A tryptophan on a loop of the target, a lipoprotein from Pseudomonadota, is the landmark of this site, which also includes a glycine-rich loop and strands bearing tyrosines. The binder is an 83-residue minibinder. All structures and outcomes here are computed, and none has been checked by experiment.

Target sequence: MKKITKILIVTVSLMASCSSMADWKPYKTVTLEGHLNTIPGGRVFTETTVASGVYRFRIDPDSVGIDYAAGQAGNTRSKSAALMVYDRTSTADKTAAVSYYGLNGDGLQASAIIHAFPQTGGFGLYLQDWQRTDNSGTVNVIIEKWQD

Starting binder: REVLFKSDDGSVEVVKEGDEVIVYVRAEEPVNDPAMIRMRKNAMLIAIRNLLPRRGLNPNDYEVIEFKKLGPSELRLRLRRIQ

Folding the sequences together gives this model.
Amino acid sequence: MKKITKILIVTVSLMASCSSMADWKPYKTVTLEGHLNTIPGGRVFTETTVASGVYRFRIDPDSVGIDYAAGQAGNTRSKSAALMVYDRTSTADKTAAVSYYGLNGDGLQASAIIHAFPQTGGFGLYLQDWQRTDNSGTVNVIIEKWQD
Amino acid sequence: REVLFKSDDGSVEVVKEGDEVIVYVRAEEPVNDPAMIRMRKNAMLIAIRNLLPRRGLNPNDYEVIEFKKLGPSELRLRLRRIQ
Repeated sequence: MKKITKILIVTVSLMASCSSMADWKPYKTVTLEGHLNTIPGGRVFTETTVASGVYRFRIDPDSVGIDYAAGQAGNTRSKSAALMVYDRTSTADKTAAVSYYGLNGDGLQASAIIHAFPQTGGFGLYLQDWQRTDNSGTVNVIIEKWQD
Repeated sequence: REVLFKSDDGSVEVVKEGDEVIVYVRAEEPVNDPAMIRMRKNAMLIAIRNLLPRRGLNPNDYEVIEFKKLGPSELRLRLRRIQ
């Protein structure tokens, strides 16, 4: 009984160790809609209690793209988004590092933003235009977390 | 009082009152997180810098004198002509 229990515990530990190989793991995919997610008037996709860790933000290259030009025919849609990240401290957001990034998924792009949250942090994903009502289409932002 | 811009859904309005330019925003969601409020202020500043030249005004002639949260979703940015 004791030897069998010992063997089972070791086996389970080894299997758990194998499953923890380092890689980028899916965290979230965020869809931004041209009308809904354009600020200053629209909505921002936000997370304010992001656990510490290393995260990668990139545009899904298969995104439809945002049309800012009221459906002008035959044009290329924008596959870009704005990202704001900040590190939250226990005292106040006013001391947090705030960084603004452009995410670009067009062409030979594949620009990605990697941000390390040393403690609980937050981010916002959004589009920017002064007139949001004639915007259409979507952009997908793929967020991954580094797991080791 | 001159309306320089009003978005079709009423979420953004820019007015000129004498030597002041005032930006009003009613966001479609509450804006309570200080970092998100800061992000909205940045968006309002970008919007006004793009709008003023279209109205024959130089954005470099104006300075921010107020940014205020008027309500859960309501923000005001006030600029005044530099003397």

The first candidate is D8S/S11Q/D33E/R40E. In the binder's loops, D8 hydrogen-bonds to target Q131 and T133, S11 grazes the target, and D33 pairs with target R88. Helix residue R40 bonds to the target backbone at P40 and G42. The short version: likely far worse binding. No reliable pose emerges, so the cause stays open.

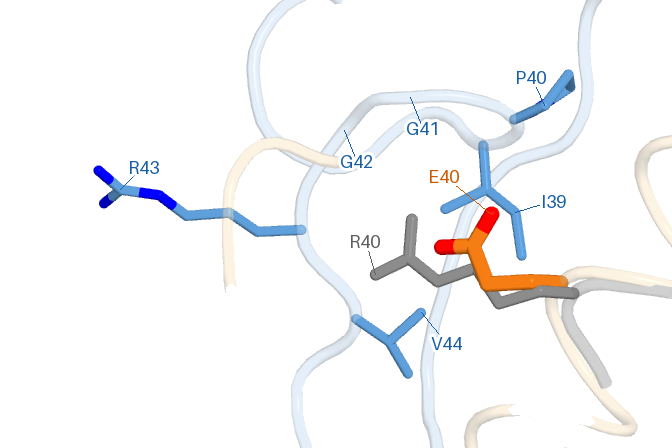
R40E, old side chain gray and new orange, with target I39 through V44 in blue. These views use one predicted model apiece and draw its polar contacts as dashes; the text counts only contacts that most of the models share.

Next comes A27F/E28M/D33N/R54D. Binder A27 skims the glycine-rich loop, E28 and D33 form salt bridges with target arginines, and R54 rests on target W130. With these included, the binder is expected to underperform the running best. F27 and M28 pack against that loop, but probably cannot repay the lost salt bridges and tryptophan contact.

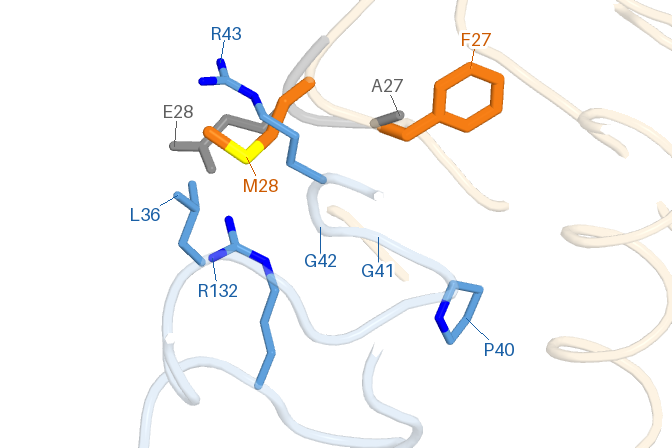
E28M and A27F with target L36, P40 through R43, and R132.

In S7G/D8N/R26L/M36R, binder S7 and R26 are peripheral, D8 bonds to target Q131 and T133, and helical M36 lies against target T46, M84 and Y86. Basically, the set pushes predicted binding sharply downward. No dependable pose remains; a charge on that largely nonpolar patch may contribute.

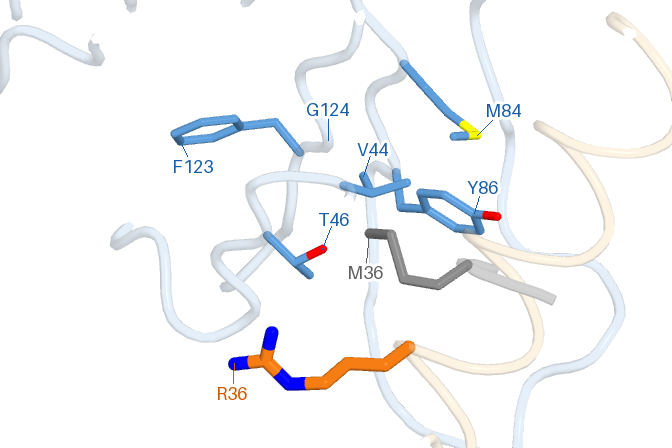
M36R with target V44, T46, M84 and Y86.

E29M changes a binder loop residue that touches target R43 and hydrogen-bonds to the backbone of target V44. With it in place, modelled binding is weaker than for the running best. Methionine keeps the arginine contact, but in this setting the lost bond apparently goes uncompensated.

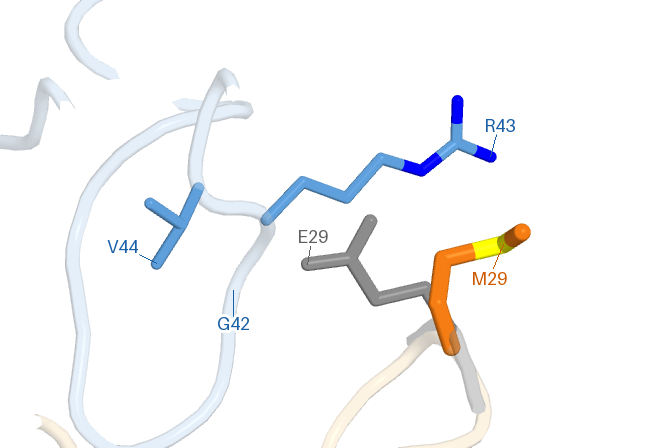
E29M with target G42, R43 and V44.

E29G removes the same side chain altogether. When it is introduced, predicted binding declines. Glycine makes no lasting target contact, suggesting that the glutamate was doing useful work.

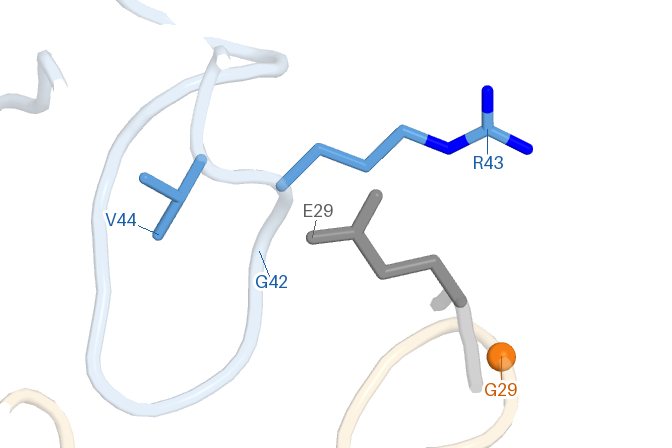
E29G beside target G42, R43 and V44.

R26H/A27I/E29W/A35V alters binder E29, two residues skimming the glycine-rich loop, and helical A35, which meets target Y86. The computed outcome is a loss. V35 adds target M84, but W29 lacks the backbone bond and binder M44 leaves target P40, which may outweigh that gain.

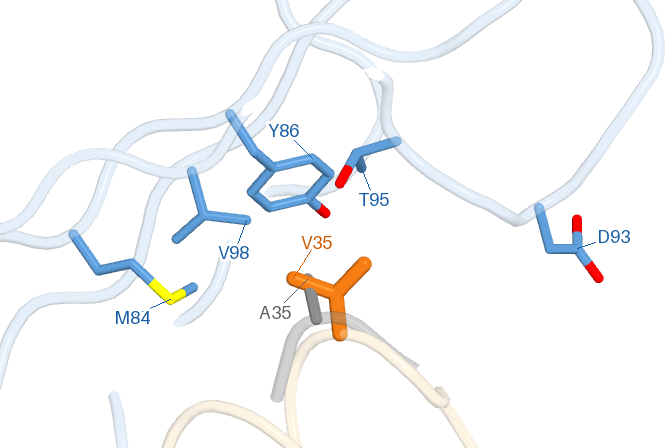
A35V with target M84, Y86, T95 and V98.

In V25A/E29G/M39Q/L77I, binder V25 touches target P40, E29 bonds to target V44, and L77 has no steady contact. Helical M39 nestles among target I39, V44, M84, Y100 and Y126. In short, binding is likely much worse. There is no trustworthy pose, though a polar amide in that hydrophobic cluster is a plausible contributor.

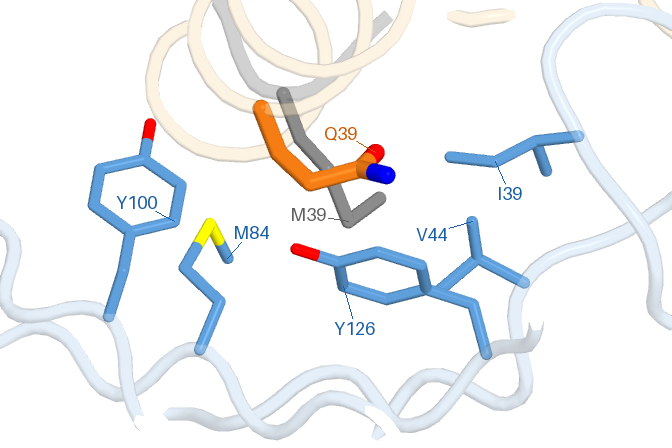
M39Q among target I39, V44, M84, Y100 and Y126.

F5Y/D9Y/D33K/A35F spans the site. Binder F5 lies on target W130 and Q131, D9 and D33 pair with target R132 and R88, and A35 meets target Y86. Carrying these, the binder is predicted to fall far behind the running best. Its placement is uncertain, but removing acids that face arginines could be costly.

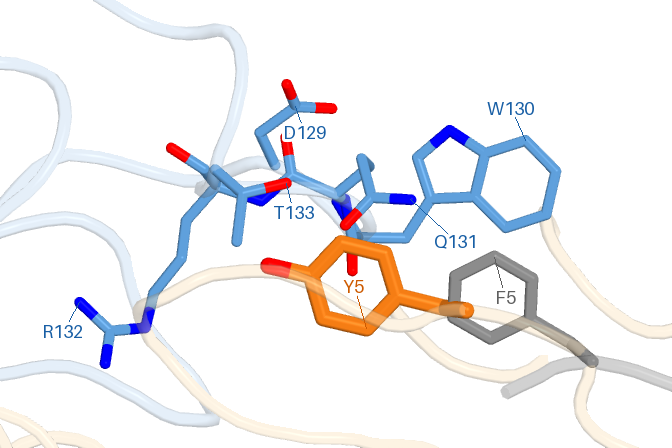
F5Y, laid onto the earlier design's pose, with target D129 through T133.

E29F puts an aromatic ring where the binder's glutamate bonds to target V44. This pushes computed binding steeply downward. No convincing pose forms, and the contacts do not explain why phenylalanine fares worse than glycine.

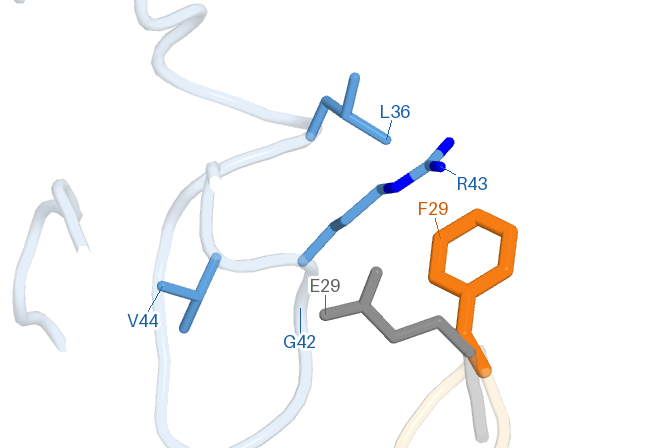
E29F with target L36, G42, R43 and V44.

D8E/E28D/E29S/M36A lengthens the binder acid facing target T133, shortens two residues on target R43, and trims the methionine on the target's strands. Predicted binding is weaker. D28 keeps the salt bridges, so suspicion falls more on S29, which lacks the backbone bond, and A36, which only brushes target T46.

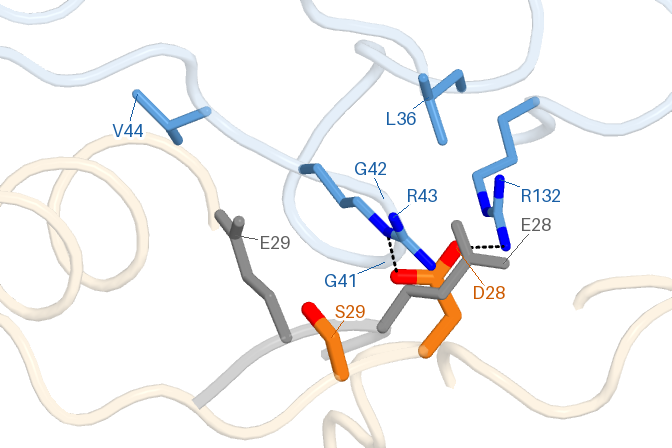
E28D and E29S with target G41 through V44 and R132.

F5Y/A27V changes the binder strand residue on target W130 and a loop residue skimming target P40. Once both are introduced, modelled binding declines. Y5 bonds to the tryptophan's backbone, but binder D8 and E28 lose backbone bonds to target Q131 and G41, apparently a poor trade.

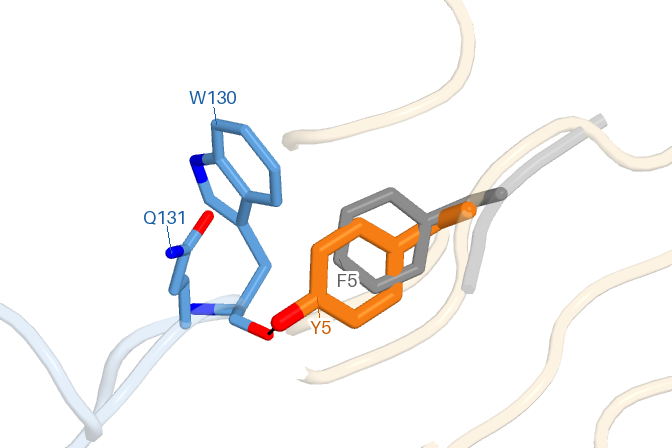
F5Y with target W130 and Q131.

N42R/A47G lies in the binder's helix, where N42 contacts target Y100 and A47 grazes target W130. The predicted outcome is an improvement, and this candidate becomes the running best. R42 still meets the tyrosine, while G47 lightly touches target Q128 and W130. Arginine may cover an aromatic ring better, but the contacts change little and neither mutation is tested alone.

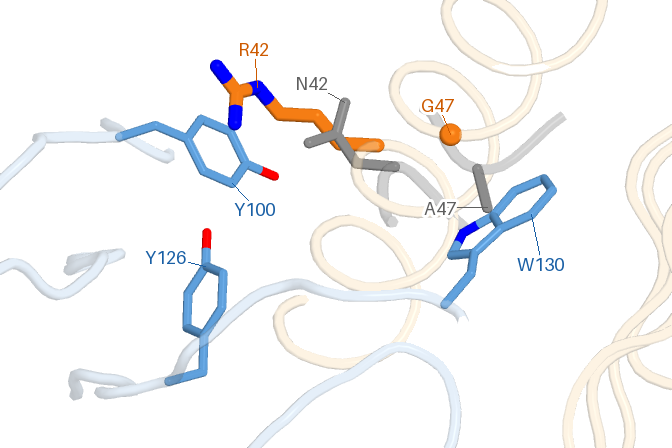
N42R and A47G with target Y100, Y126 and W130.

On that background, E28D shortens the binder acid paired with target R43 and R132. The short version: likely no change, and it is not kept. Aspartate preserves both salt bridges and the backbone bond to target G41, which probably makes the acids interchangeable here.

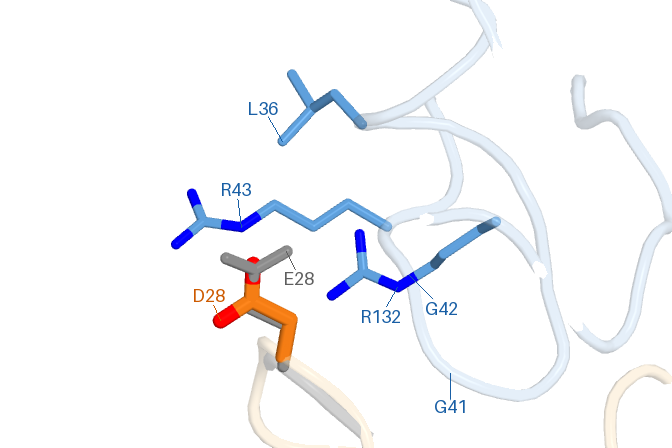
E28D with target G41, G42, R43 and R132.

In V12I/R40E/R42Q/I48L, binder V12 and I48 touch target W130, R40 bonds to the glycine-rich loop, and R42 rests on target Y100. With these included, the binder is expected to trail the running best badly. Their packing persists and E40 bonds to target G41, but binder D9 loses its salt bridge, while D8 leaves target T133 and nears target D134. Repulsion between those acids may add to the damage.

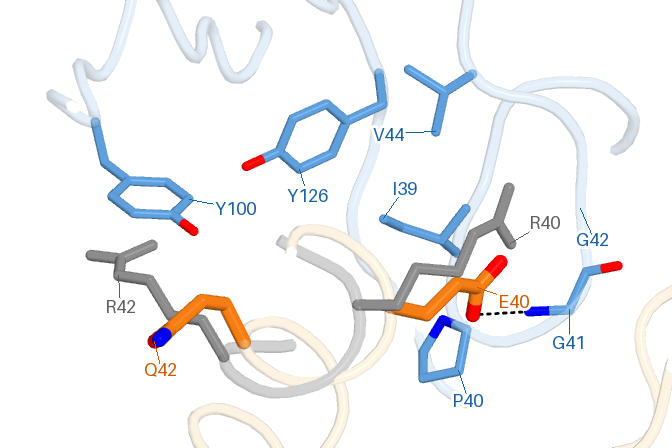
R40E and R42Q with target I39, P40, G41, Y100 and Y126.

K6R/E28V/E29K/R40E changes binder K6, which grazes target Q131, and three residues holding the glycine-rich loop. Basically, it pushes predicted binding downward. E40 packs against target I39 and P40, but V28 cannot form salt bridges and K29 sets a positive charge beside target R43, both plausible costs.

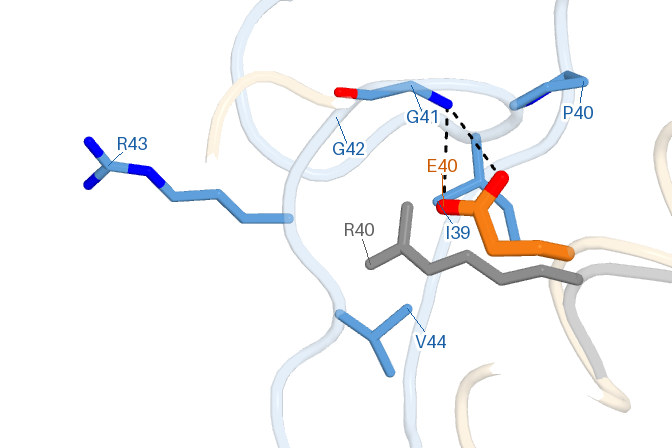
R40E with target I39 through V44.

In R1G/E28D/A35H/R40F, binder R1 has no steady contact, E28 pairs with target arginines, A35 meets target Y86, and R40 bonds to the target backbone. With these in place, modelled binding is stronger, and all four carry forward. F40 lies against target I39, P40 and V44, while H35 reaches target M84 and bonds to target T95. These gains may together outweigh the salt bridges lost with target R88 and R132.

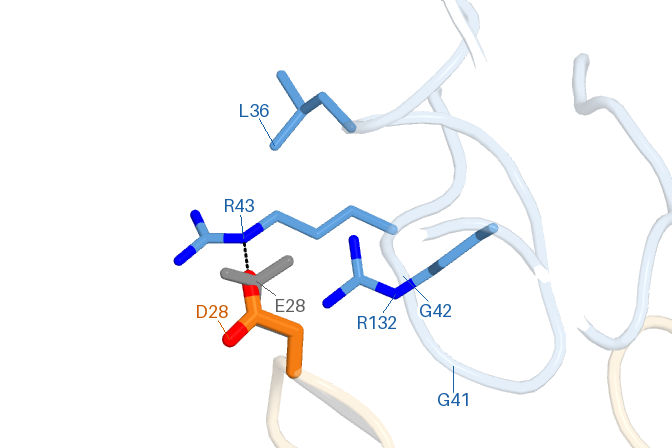
E28D beside target L36, G41, G42, R43 and R132.

R42F replaces the binder arginine on target Y100. When it enters the running best, predicted binding declines. F42 still contacts the tyrosine, but binder H35 loses target M84. An aromatic partner alone seems insufficient, and arginine's reach or charge may matter.

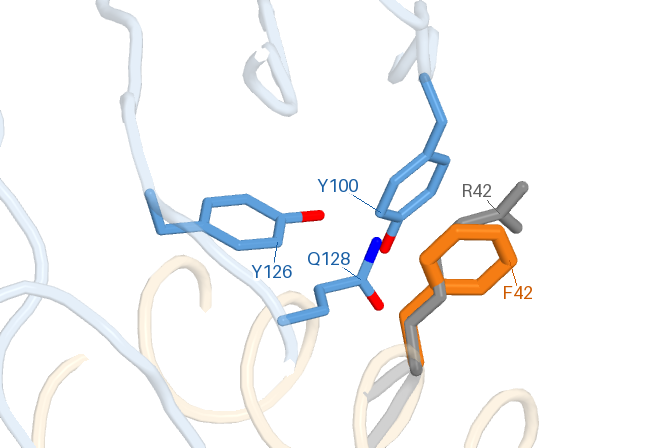
R42F with target Y100, Y126 and Q128.

E29M is tried on the current running best, where the glutamate still bonds to target V44. The computed outcome is an improvement, and the mutation is kept. M29 now packs against target V44 as well as R43. Binder D28 trades its salt bridge for a backbone bond to target G42, and binder D8 and A43 gain bonds to target Q131 and Q128. Since this mutation hurt earlier, context matters; perhaps binder F40, also on target V44, supplies a nonpolar neighbour.

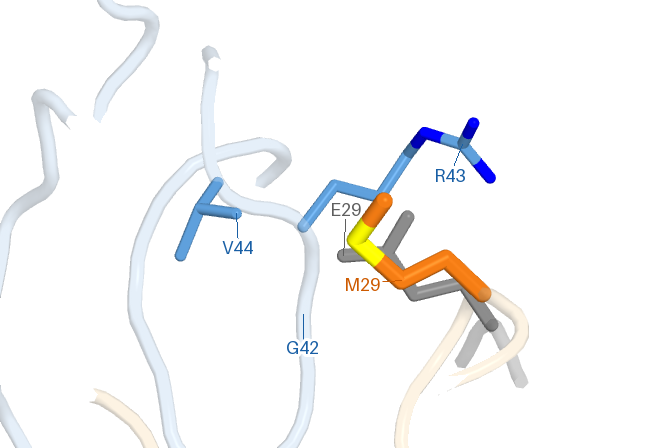
E29M beside target G42, R43 and V44.

The best design overall carries R1G/E28D/E29M/A35H/R40F/N42R/A47G. It is predicted to bind far better than the start, with a confidently modelled interface.

Final binder: GEVLFKSDDGSVEVVKEGDEVIVYVRADMPVNDPHMIRMFKRAMLIGIRNLLPRRGLNPNDYEVIEFKKLGPSELRLRLRRIQ

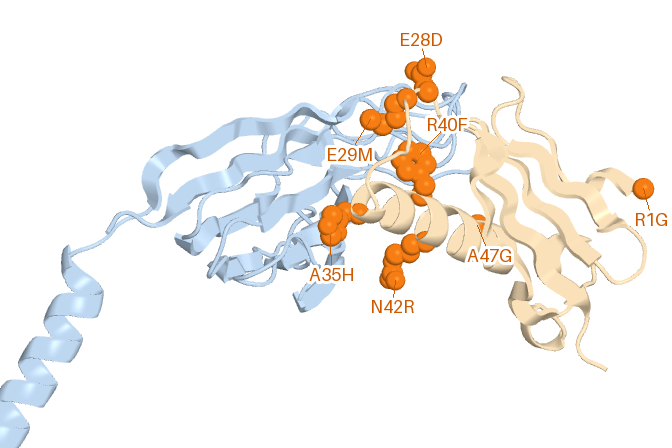
The final complex, target pale blue and binder pale orange, with side chains that differ from the start as orange spheres.

The predictions favor a hydrophobic centre: binder M39 against target V44, M84 and Y126, supported by binder M36, with F40 over target I39, P40 and V44. Methionine at binder position 29 helps in that setting, whereas the starting design prefers glutamate. Along the helix, they favor histidine at 35 near target Y86 and T95, and arginine at 42 on target Y100, though H35 and F40 are only tested together.

Around this centre, the models favor binder F5 on target W130, aspartates at 8 and 9 facing target Q131 through T133, and either acid at 28, bonded through its backbone to the glycine-rich loop. Candidates with glutamate at 40, glutamine at 39, or arginine or alanine at 36 all fare worse, although always alongside other mutations. The predictions also argue against phenylalanine at 42, and against giving up the hydrogen bond at 29 without gaining packing on target V44 in return.